# Designing a minibinder for the precorrin-8X methylmutase CobH/CbiC

The target is a protein with a CobH/CbiC precorrin-8X methylmutase domain, from an enzyme family involved in making vitamin B12. The binding site is mostly helical, with some strand and loop residues, and mixes hydrophobic patches with polar and charged side chains.

Target sequence: MVIERVEETLGDGTIRTSRVLHPNEIETESFRIIDTLLDLTPFPESHRPVIKRVVHTTGDPDFAGTLVFHPEAVSSGLEAIRRGRNVFTDVNMVKTGVDRKRLASFGGEVICRVASPNIRKKAEEEGKTRASTAIRASAPALSGGIVAIGNAPTALRETIRLVEEGRTRPALIVGIPVGFVGAAESKSELEKQSIPYITNRGTKGGSAVAAAIVNALLRMA

The starting binder has 63 residues and meets this surface with two helices.

Starting sequence: DDLEELEEKLALLEEQMRMTKQQIKKFEKDGGNSKKAEKLQKYYELLQQKEKILKKEIKKAMQ

Predicted complex (target, then binder):
Amino acid sequence: MVIERVEETLGDGTIRTSRVLHPNEIETESFRIIDTLLDLTPFPESHRPVIKRVVHTTGDPDFAGTLVFHPEAVSSGLEAIRRGRNVFTDVNMVKTGVDRKRLASFGGEVICRVASPNIRKKAEEEGKTRASTAIRASAPALSGGIVAIGNAPTALRETIRLVEEGRTRPALIVGIPVGFVGAAESKSELEKQSIPYITNRGTKGGSAVAAAIVNALLRMA
Amino acid sequence: DDLEELEEKLALLEEQMRMTKQQIKKFEKDGGNSKKAEKLQKYYELLQQKEKILKKEIKKAMQ
Repeated sequence: MVIERVEETLGDGTIRTSRVLHPNEIETESFRIIDTLLDLTPFPESHRPVIKRVVHTTGDPDFAGTLVFHPEAVSSGLEAIRRGRNVFTDVNMVKTGVDRKRLASFGGEVICRVASPNIRKKAEEEGKTRASTAIRASAPALSGGIVAIGNAPTALRETIRLVEEGRTRPALIVGIPVGFVGAAESKSELEKQSIPYITNRGTKGGSAVAAAIVNALLRMA
Repeated sequence: DDLEELEEKLALLEEQMRMTKQQIKKFEKDGGNSKKAEKLQKYYELLQQKEKILKKEIKKAMQ
């Protein structure tokens, strides 16, 4: 462990010396602290790396109990990664959070089309959100891959609709949208699907959580 | 790392910090969870160090 010290002058004039860690040591130490707050023994061993990374991301040990895994979620997600399949995200913030270099080492790419000019035009013409339009336009390409939804309930609902229509069959849907309008409902609908999923109950979630789930799978693969 | 990617990484980190701070407050309100709050406060301080590093990188990229 490399220890660097930085002096600060506080508002009252006193000087405080603090330890400063290197960036990779910060992550290691933060996981060590989270380990002291989290009892993983109630959870299946295959779920524990995913749960731990989500708790690390949220700072919320109680988040662990809100996660819902399809029985084949982890195995299906790992198989998709090992076969070089892609990760599709609803927003660029999820894409930025995913370890793209590690995914590329398996042959896959992280794809987000929400900002593409043709998607913007099509969404305007159809009166639909850019996120749902991007998912629908990508339907055949989603099959066999991982769909990671960290923001938009409309993107999650569109993914589910396409599965029900037989137009796509992802290996895994990570459905962690946020918000008081539509998010809880879309997650509840995802739990009814026979295809593999990872979601949570409640209004919590977000791009960081969706990315954390994918990154945990990337490290397990 | 270009400027846009660094700013998105900062937004992700700030979301993580906000969620952590909310959980610290929850533990502080629940009697008997003061040790968990203290540990999570140490965790939050590590996130603050990460935030300072990332903000310096953003400043350099803006120059």

All structures and binding effects described here are predicted by a model and should not be taken for experimental results. Each candidate is made from, and compared with, the current lead, meaning the best design so far.

1. The first candidate carries Q16→F and K39→L. In the starting binder, Q16 on helix 1 hydrogen-bonds to the backbone of target H56 and touches T57, while K39 on helix 2 lies against target T36 and L37. Predicted affinity is much lower, so the starting design stays. The mutant cannot be placed reliably on the target, leaving its contacts unknown. Phenylalanine cannot make glutamine's hydrogen bond, but either mutation could be responsible.

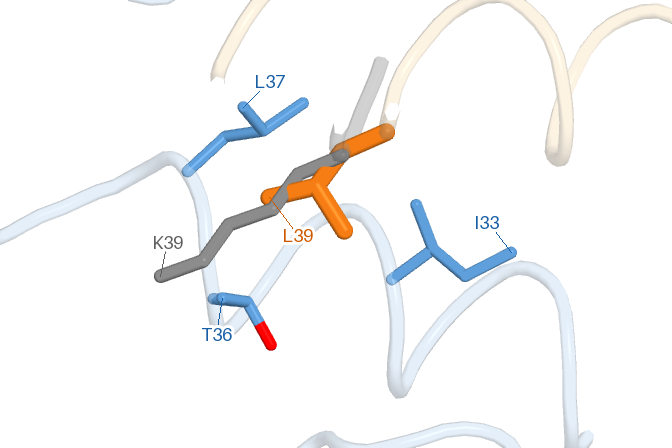
K39→L beside target I33, T36 and L37, with the old side chain gray, the new one orange and target residues blue. The close-ups each come from a single predicted structure, whose polar contacts are dashed; only those that persist from model to model count as bonds in the text.

2. E8→M replaces a binder glutamate on helix 1 that touches and hydrogen-bonds to target T96. Computed binding goes up, and this becomes the current lead. Methionine gives up the hydrogen bond but rests against both N92 and T96 of the target. A flexible, uncharged side chain probably fits this patch more comfortably than a carboxylate.

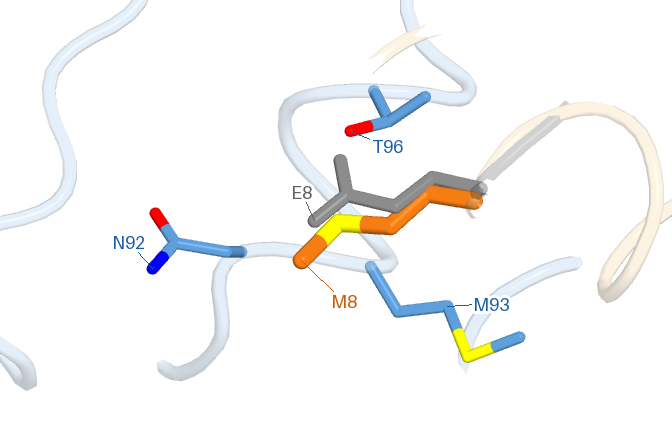
E8→M with target N92, M93 and T96.

3. E45→K reverses the charge of a helix 2 residue that has no consistent contact with the target. Predicted affinity is essentially unchanged, and the mutation is left behind. Lysine finds no lasting partner either, which likely explains the indifference.

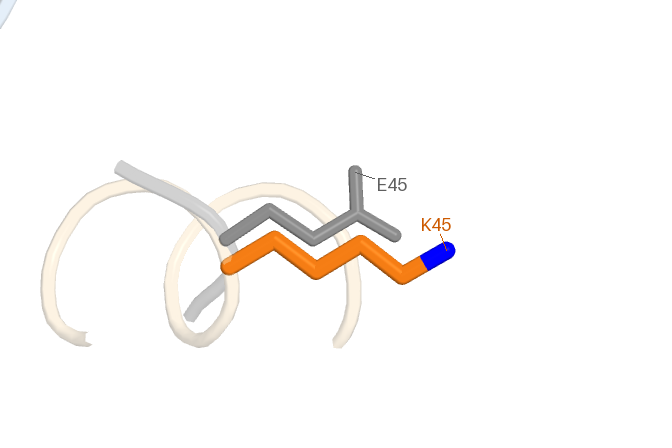
E45→K, with no target residue near enough to draw.

4. Next come M8→S and K42→L. Binder M8 contacts target N92 and T96, and K42 on helix 2 only grazes target I33. The pair makes a poorer predicted binder and is dropped. S8 keeps T96 but loses N92, while L42 still only grazes I33. The shorter reach at position 8 is a plausible cause, though not an isolated one. A new hydrogen bond from binder E15 to the backbone of target A208 does not compensate.

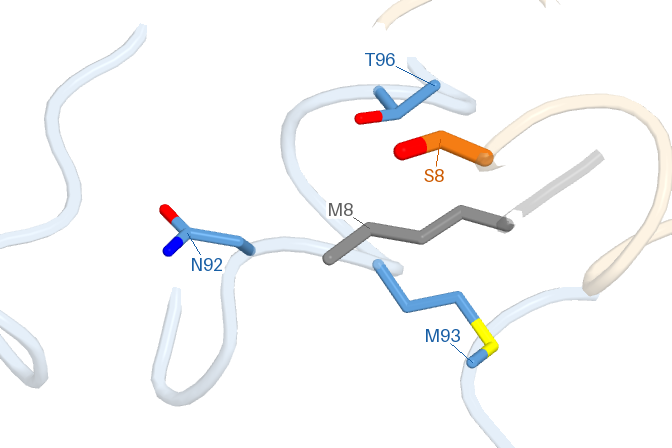
M8→S beside target N92, M93 and T96.

5. E5→W and L12→I both alter helix 1. E5 forms a salt bridge with target R100, and L12 nestles among target M93, T96, S207 and A208. Computed binding goes down, so the current lead holds. W5 touches R100 without the charge pairing, and I12 retains only M93 and T96. Binder Q23 also loses target G59, and binder K50 loses target I26. The missing salt bridge, isoleucine's different branching or both may account for the drop.

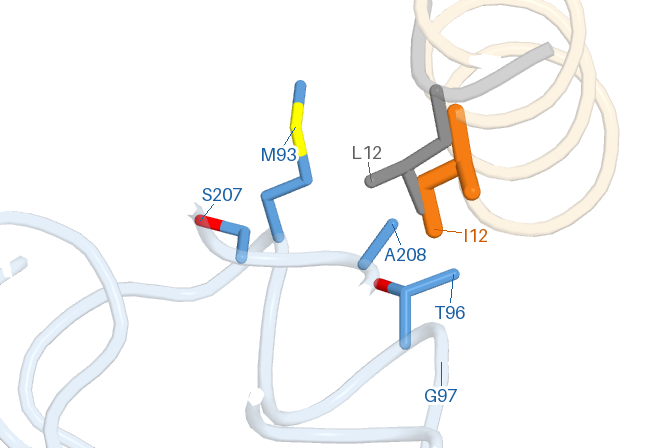
L12→I among target M93, T96, G97, S207 and A208.

6. This candidate combines A11→E and T20→V on helix 1. A11 makes glancing contact with target M93, as T20 does with target T58 and G59. Predicted affinity is higher, and both mutations join the current lead. E11 now lies against M93, V20 skims target T57, T58 and G59, and binder Y43 gains a hydrogen bond to target H56. Glutamate's longer reach or valine's nonpolar surface may help, but their effects cannot be separated here.

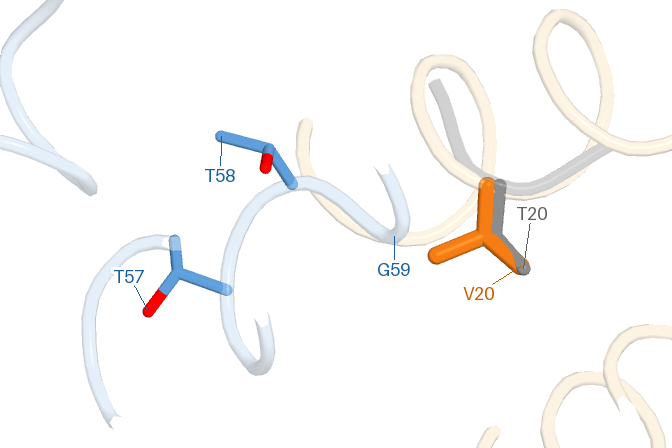
T20→V near target T57, T58 and G59.

7. M8→L is paired with the reversal E11→A. In the current lead, M8 touches target N92, M93 and T96, and E11 touches M93. Computed binding holds level, and neither mutation is adopted. L8 keeps N92 and T96, and A11 contacts M93, although binder Q16 loses its hydrogen bond to the target H56 backbone. Unless opposing effects cancel, leucine can stand in for methionine and the glutamate is dispensable.

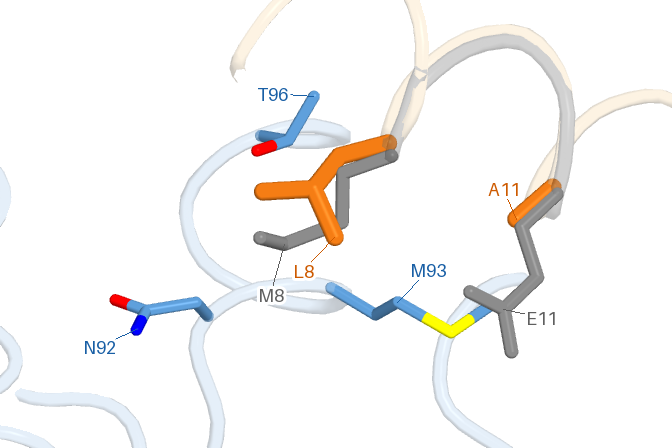
M8→L and E11→A with target N92, M93 and T96.

8. Q23→Y and Y43→Q change one residue on each helix. Q23 meets target loop residues G59 and D60. Y43 sits against target S30, I33, I34 and H56, and hydrogen-bonds to that histidine, including its backbone. The result is a far poorer predicted binder, which is discarded. Q43 touches and hydrogen-bonds to S30 alone, Y23 contacts target D60 and P61, and binder F27 loses P61. Uncovering the target's isoleucines is probably costly, though the changes along the loop may contribute.

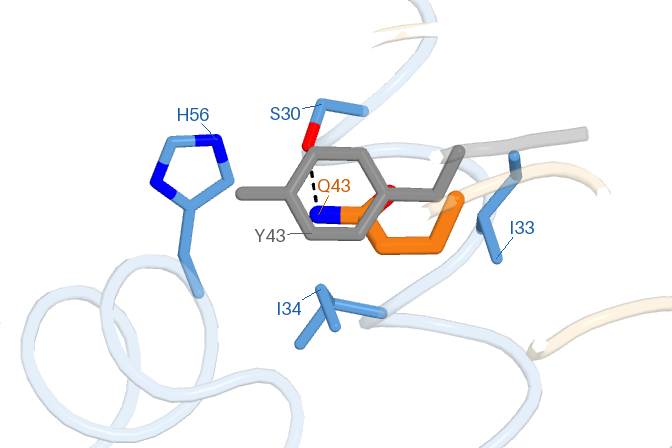
Y43→Q with target S30, I33, I34 and H56.

9. F27→Y and Y43→F add a hydroxyl to one binder ring and remove it from another. F27 on helix 1 rests on target P61, while Y43 covers target S30, I33, I34 and H56 and hydrogen-bonds to H56. Computed binding goes up, making this the current lead. F43 covers the same patch without hydrogen bonds, and Y27 only brushes P61. Binder M19 also gains target T57, and binder K39 hydrogen-bonds to the backbone of target T36. Neither mutation earns sole credit, but position 43 appears to depend more on nonpolar contact than on its hydroxyl.

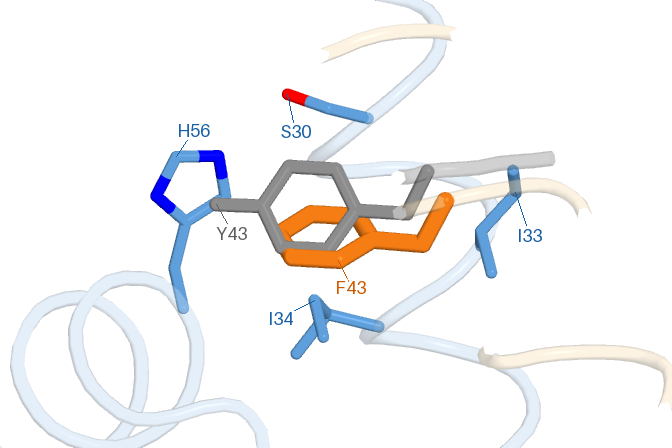
Y43→F with target S30, I33, I34 and H56.

10. Here the mutations are M19→S and L46→F. M19 on helix 1 lies along target T57 and T58, and L46 on helix 2 meets target E29 and S30. Predicted affinity is lower, and the current lead stands. S19 loses T57 but touches T58 and hydrogen-bonds to its backbone. F46 keeps leucine's partners and adds target L21 and I33. With gains at both positions, the contacts offer no clear explanation.

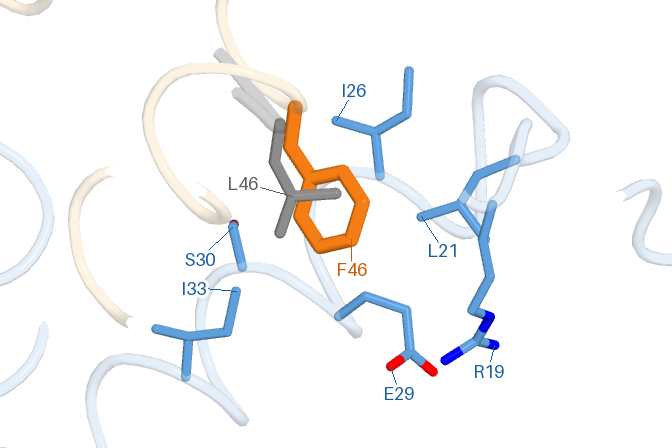
L46→F among target R19, L21, I26, E29, S30 and I33.

11. K42→E flips a charge on helix 2, where lysine only skims target I33. There is no appreciable change in computed binding, so K42 stays. Glutamate makes the same faint contact, while binder L46 gains target L21 and binder K39 loses its contact and hydrogen bond with target T36. Position 42 seems too peripheral for its charge to matter much.

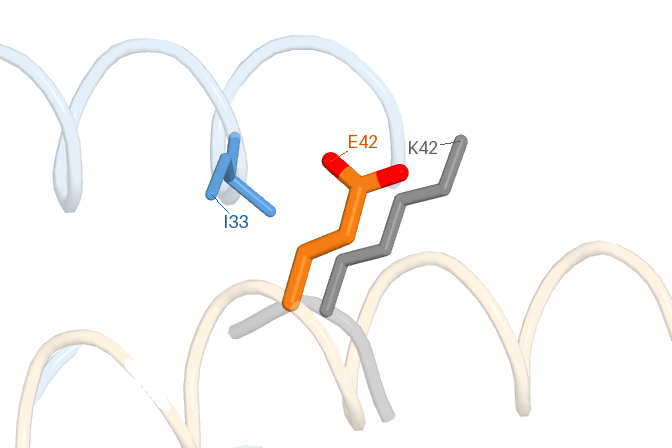
K42→E beside target I33.

12. M19→S now appears alone, replacing the methionine that touches target T57 and T58. Predicted affinity stays about the same, and the current lead keeps M19. Serine again touches T58 and hydrogen-bonds to its backbone, perhaps offsetting the loss of T57, while binder M8 gains target M93. This points to L46→F as the likely liability in candidate 10, at least alongside S19. The rigid ring may fit less well despite touching more of the target.

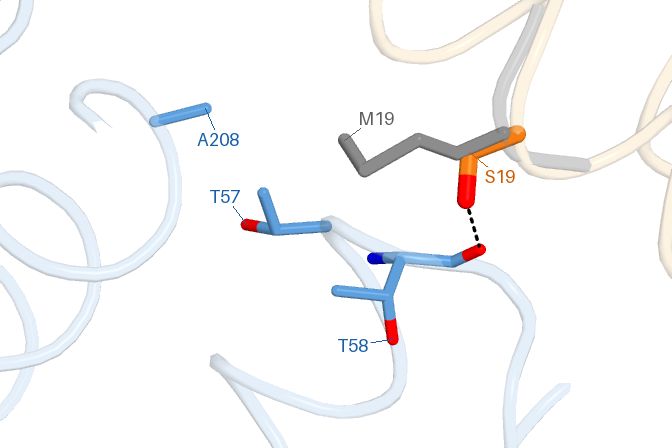
M19→S with target T57, T58 and A208.

13. F43→L swaps the binder ring covering target S30, I33, I34 and H56 for a smaller hydrophobic side chain. The candidate is a comparable predicted binder, and F43 is retained. Leucine reaches only S30 and I33. Taken with the tyrosine and glutamine variants, this suggests that nonpolar contact around I33 matters more than aromaticity.

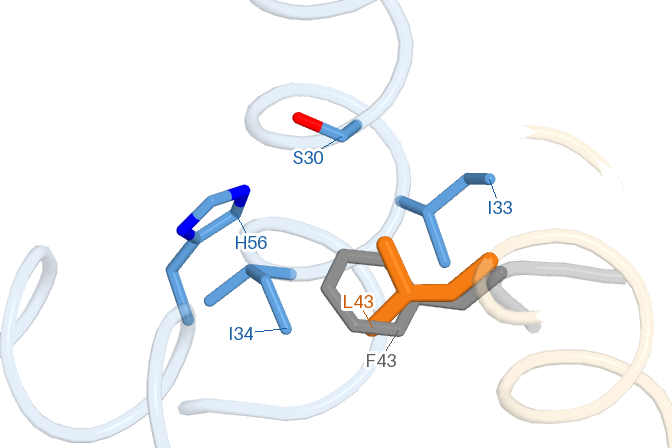
F43→L with target S30, I33, I34 and H56.

14. L12→F and L40→I replace a leucine on each helix. L12 sits among target M93, T96 and A208, and L40 touches target L37. Computed binding goes down, and neither is kept. I40 still meets L37, but F12 leaves M93 and T96 to lie against target G97, A208 and A211. Binder E5 switches its salt bridge from target R100 to K101, and binder E11 gains target T96. The larger ring may displace helix 1, though a cost from I40 cannot be excluded.

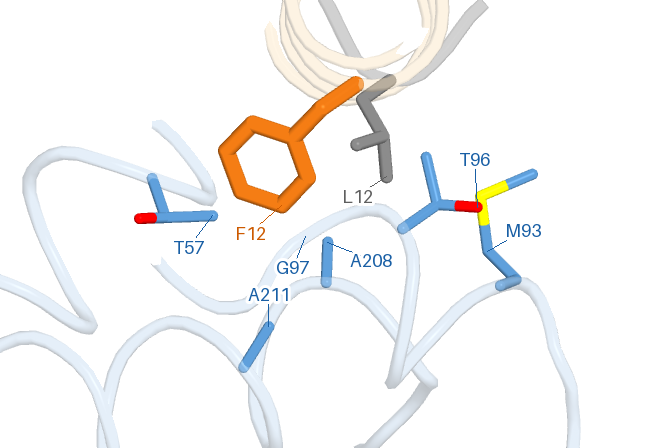
L12→F among target T57, M93, T96, G97, A208 and A211.

15. E11→I puts a hydrophobic residue where the binder's glutamate touches target M93. Predicted affinity is about level, so E11 remains. Isoleucine also contacts M93. Elsewhere, binder M8 gains target M93, binder K9 gains target T96, and binder M19 loses target T57. Charge appears unimportant at position 11, consistent with candidate 7.

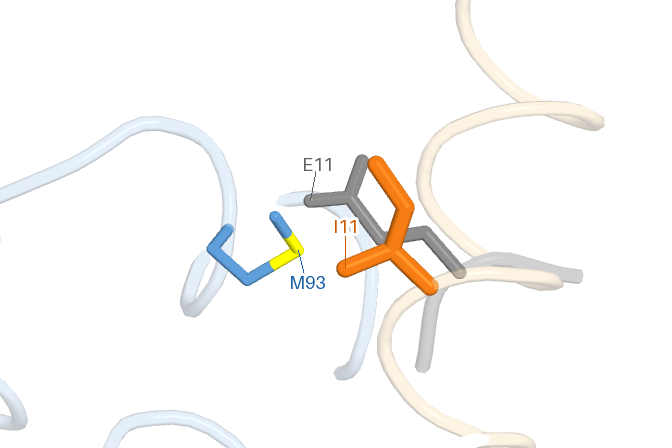
E11→I beside target M93.

The best design overall is candidate 9, which carries E8→M, A11→E, T20→V, F27→Y and Y43→F. Its predicted affinity is much higher than that of the starting binder, and its interface is modelled with confidence.

Final sequence: DDLEELEMKLELLEEQMRMVKQQIKKYEKDGGNSKKAEKLQKFYELLQQKEKILKKEIKKAMQ

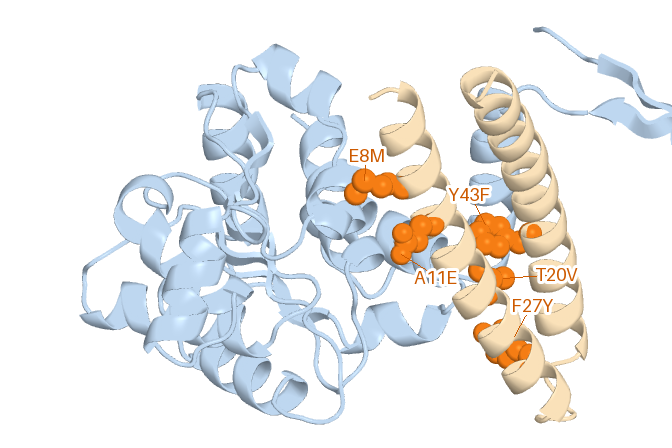
The final complex, with the target pale blue, the binder pale orange and side chains that differ from the start as orange spheres.

On helix 1, the predictions favor a sizeable nonpolar side chain at position 8 against target N92 and T96. Methionine has the direct evidence, and leucine looks acceptable. They also favor keeping L12 among target M93, T96 and A208, E5 paired with target R100, Q16 hydrogen-bonded to the target H56 backbone, and Q23 beside target G59 and D60, although these were only changed in double mutants.

On helix 2, they favor a hydrophobic residue at position 43, either phenylalanine or leucine, over target S30 and I33, with leucine at 46 beside target E29 and S30. Binder K36, K39 and L40 gather around target L37. Farther along, binder K52 forms a salt bridge with the target's E8 and binder I53 touches target P23, though neither was varied.

Binder positions 11, 19, 42 and 45 tolerate quite different side chains, while the individual value of V20 and Y27 is unresolved. With the caution that every setback involves paired mutations, the predictions argue against aromatic rings at 12, 16 and 46, and against shorter polar replacements at 8 and 43.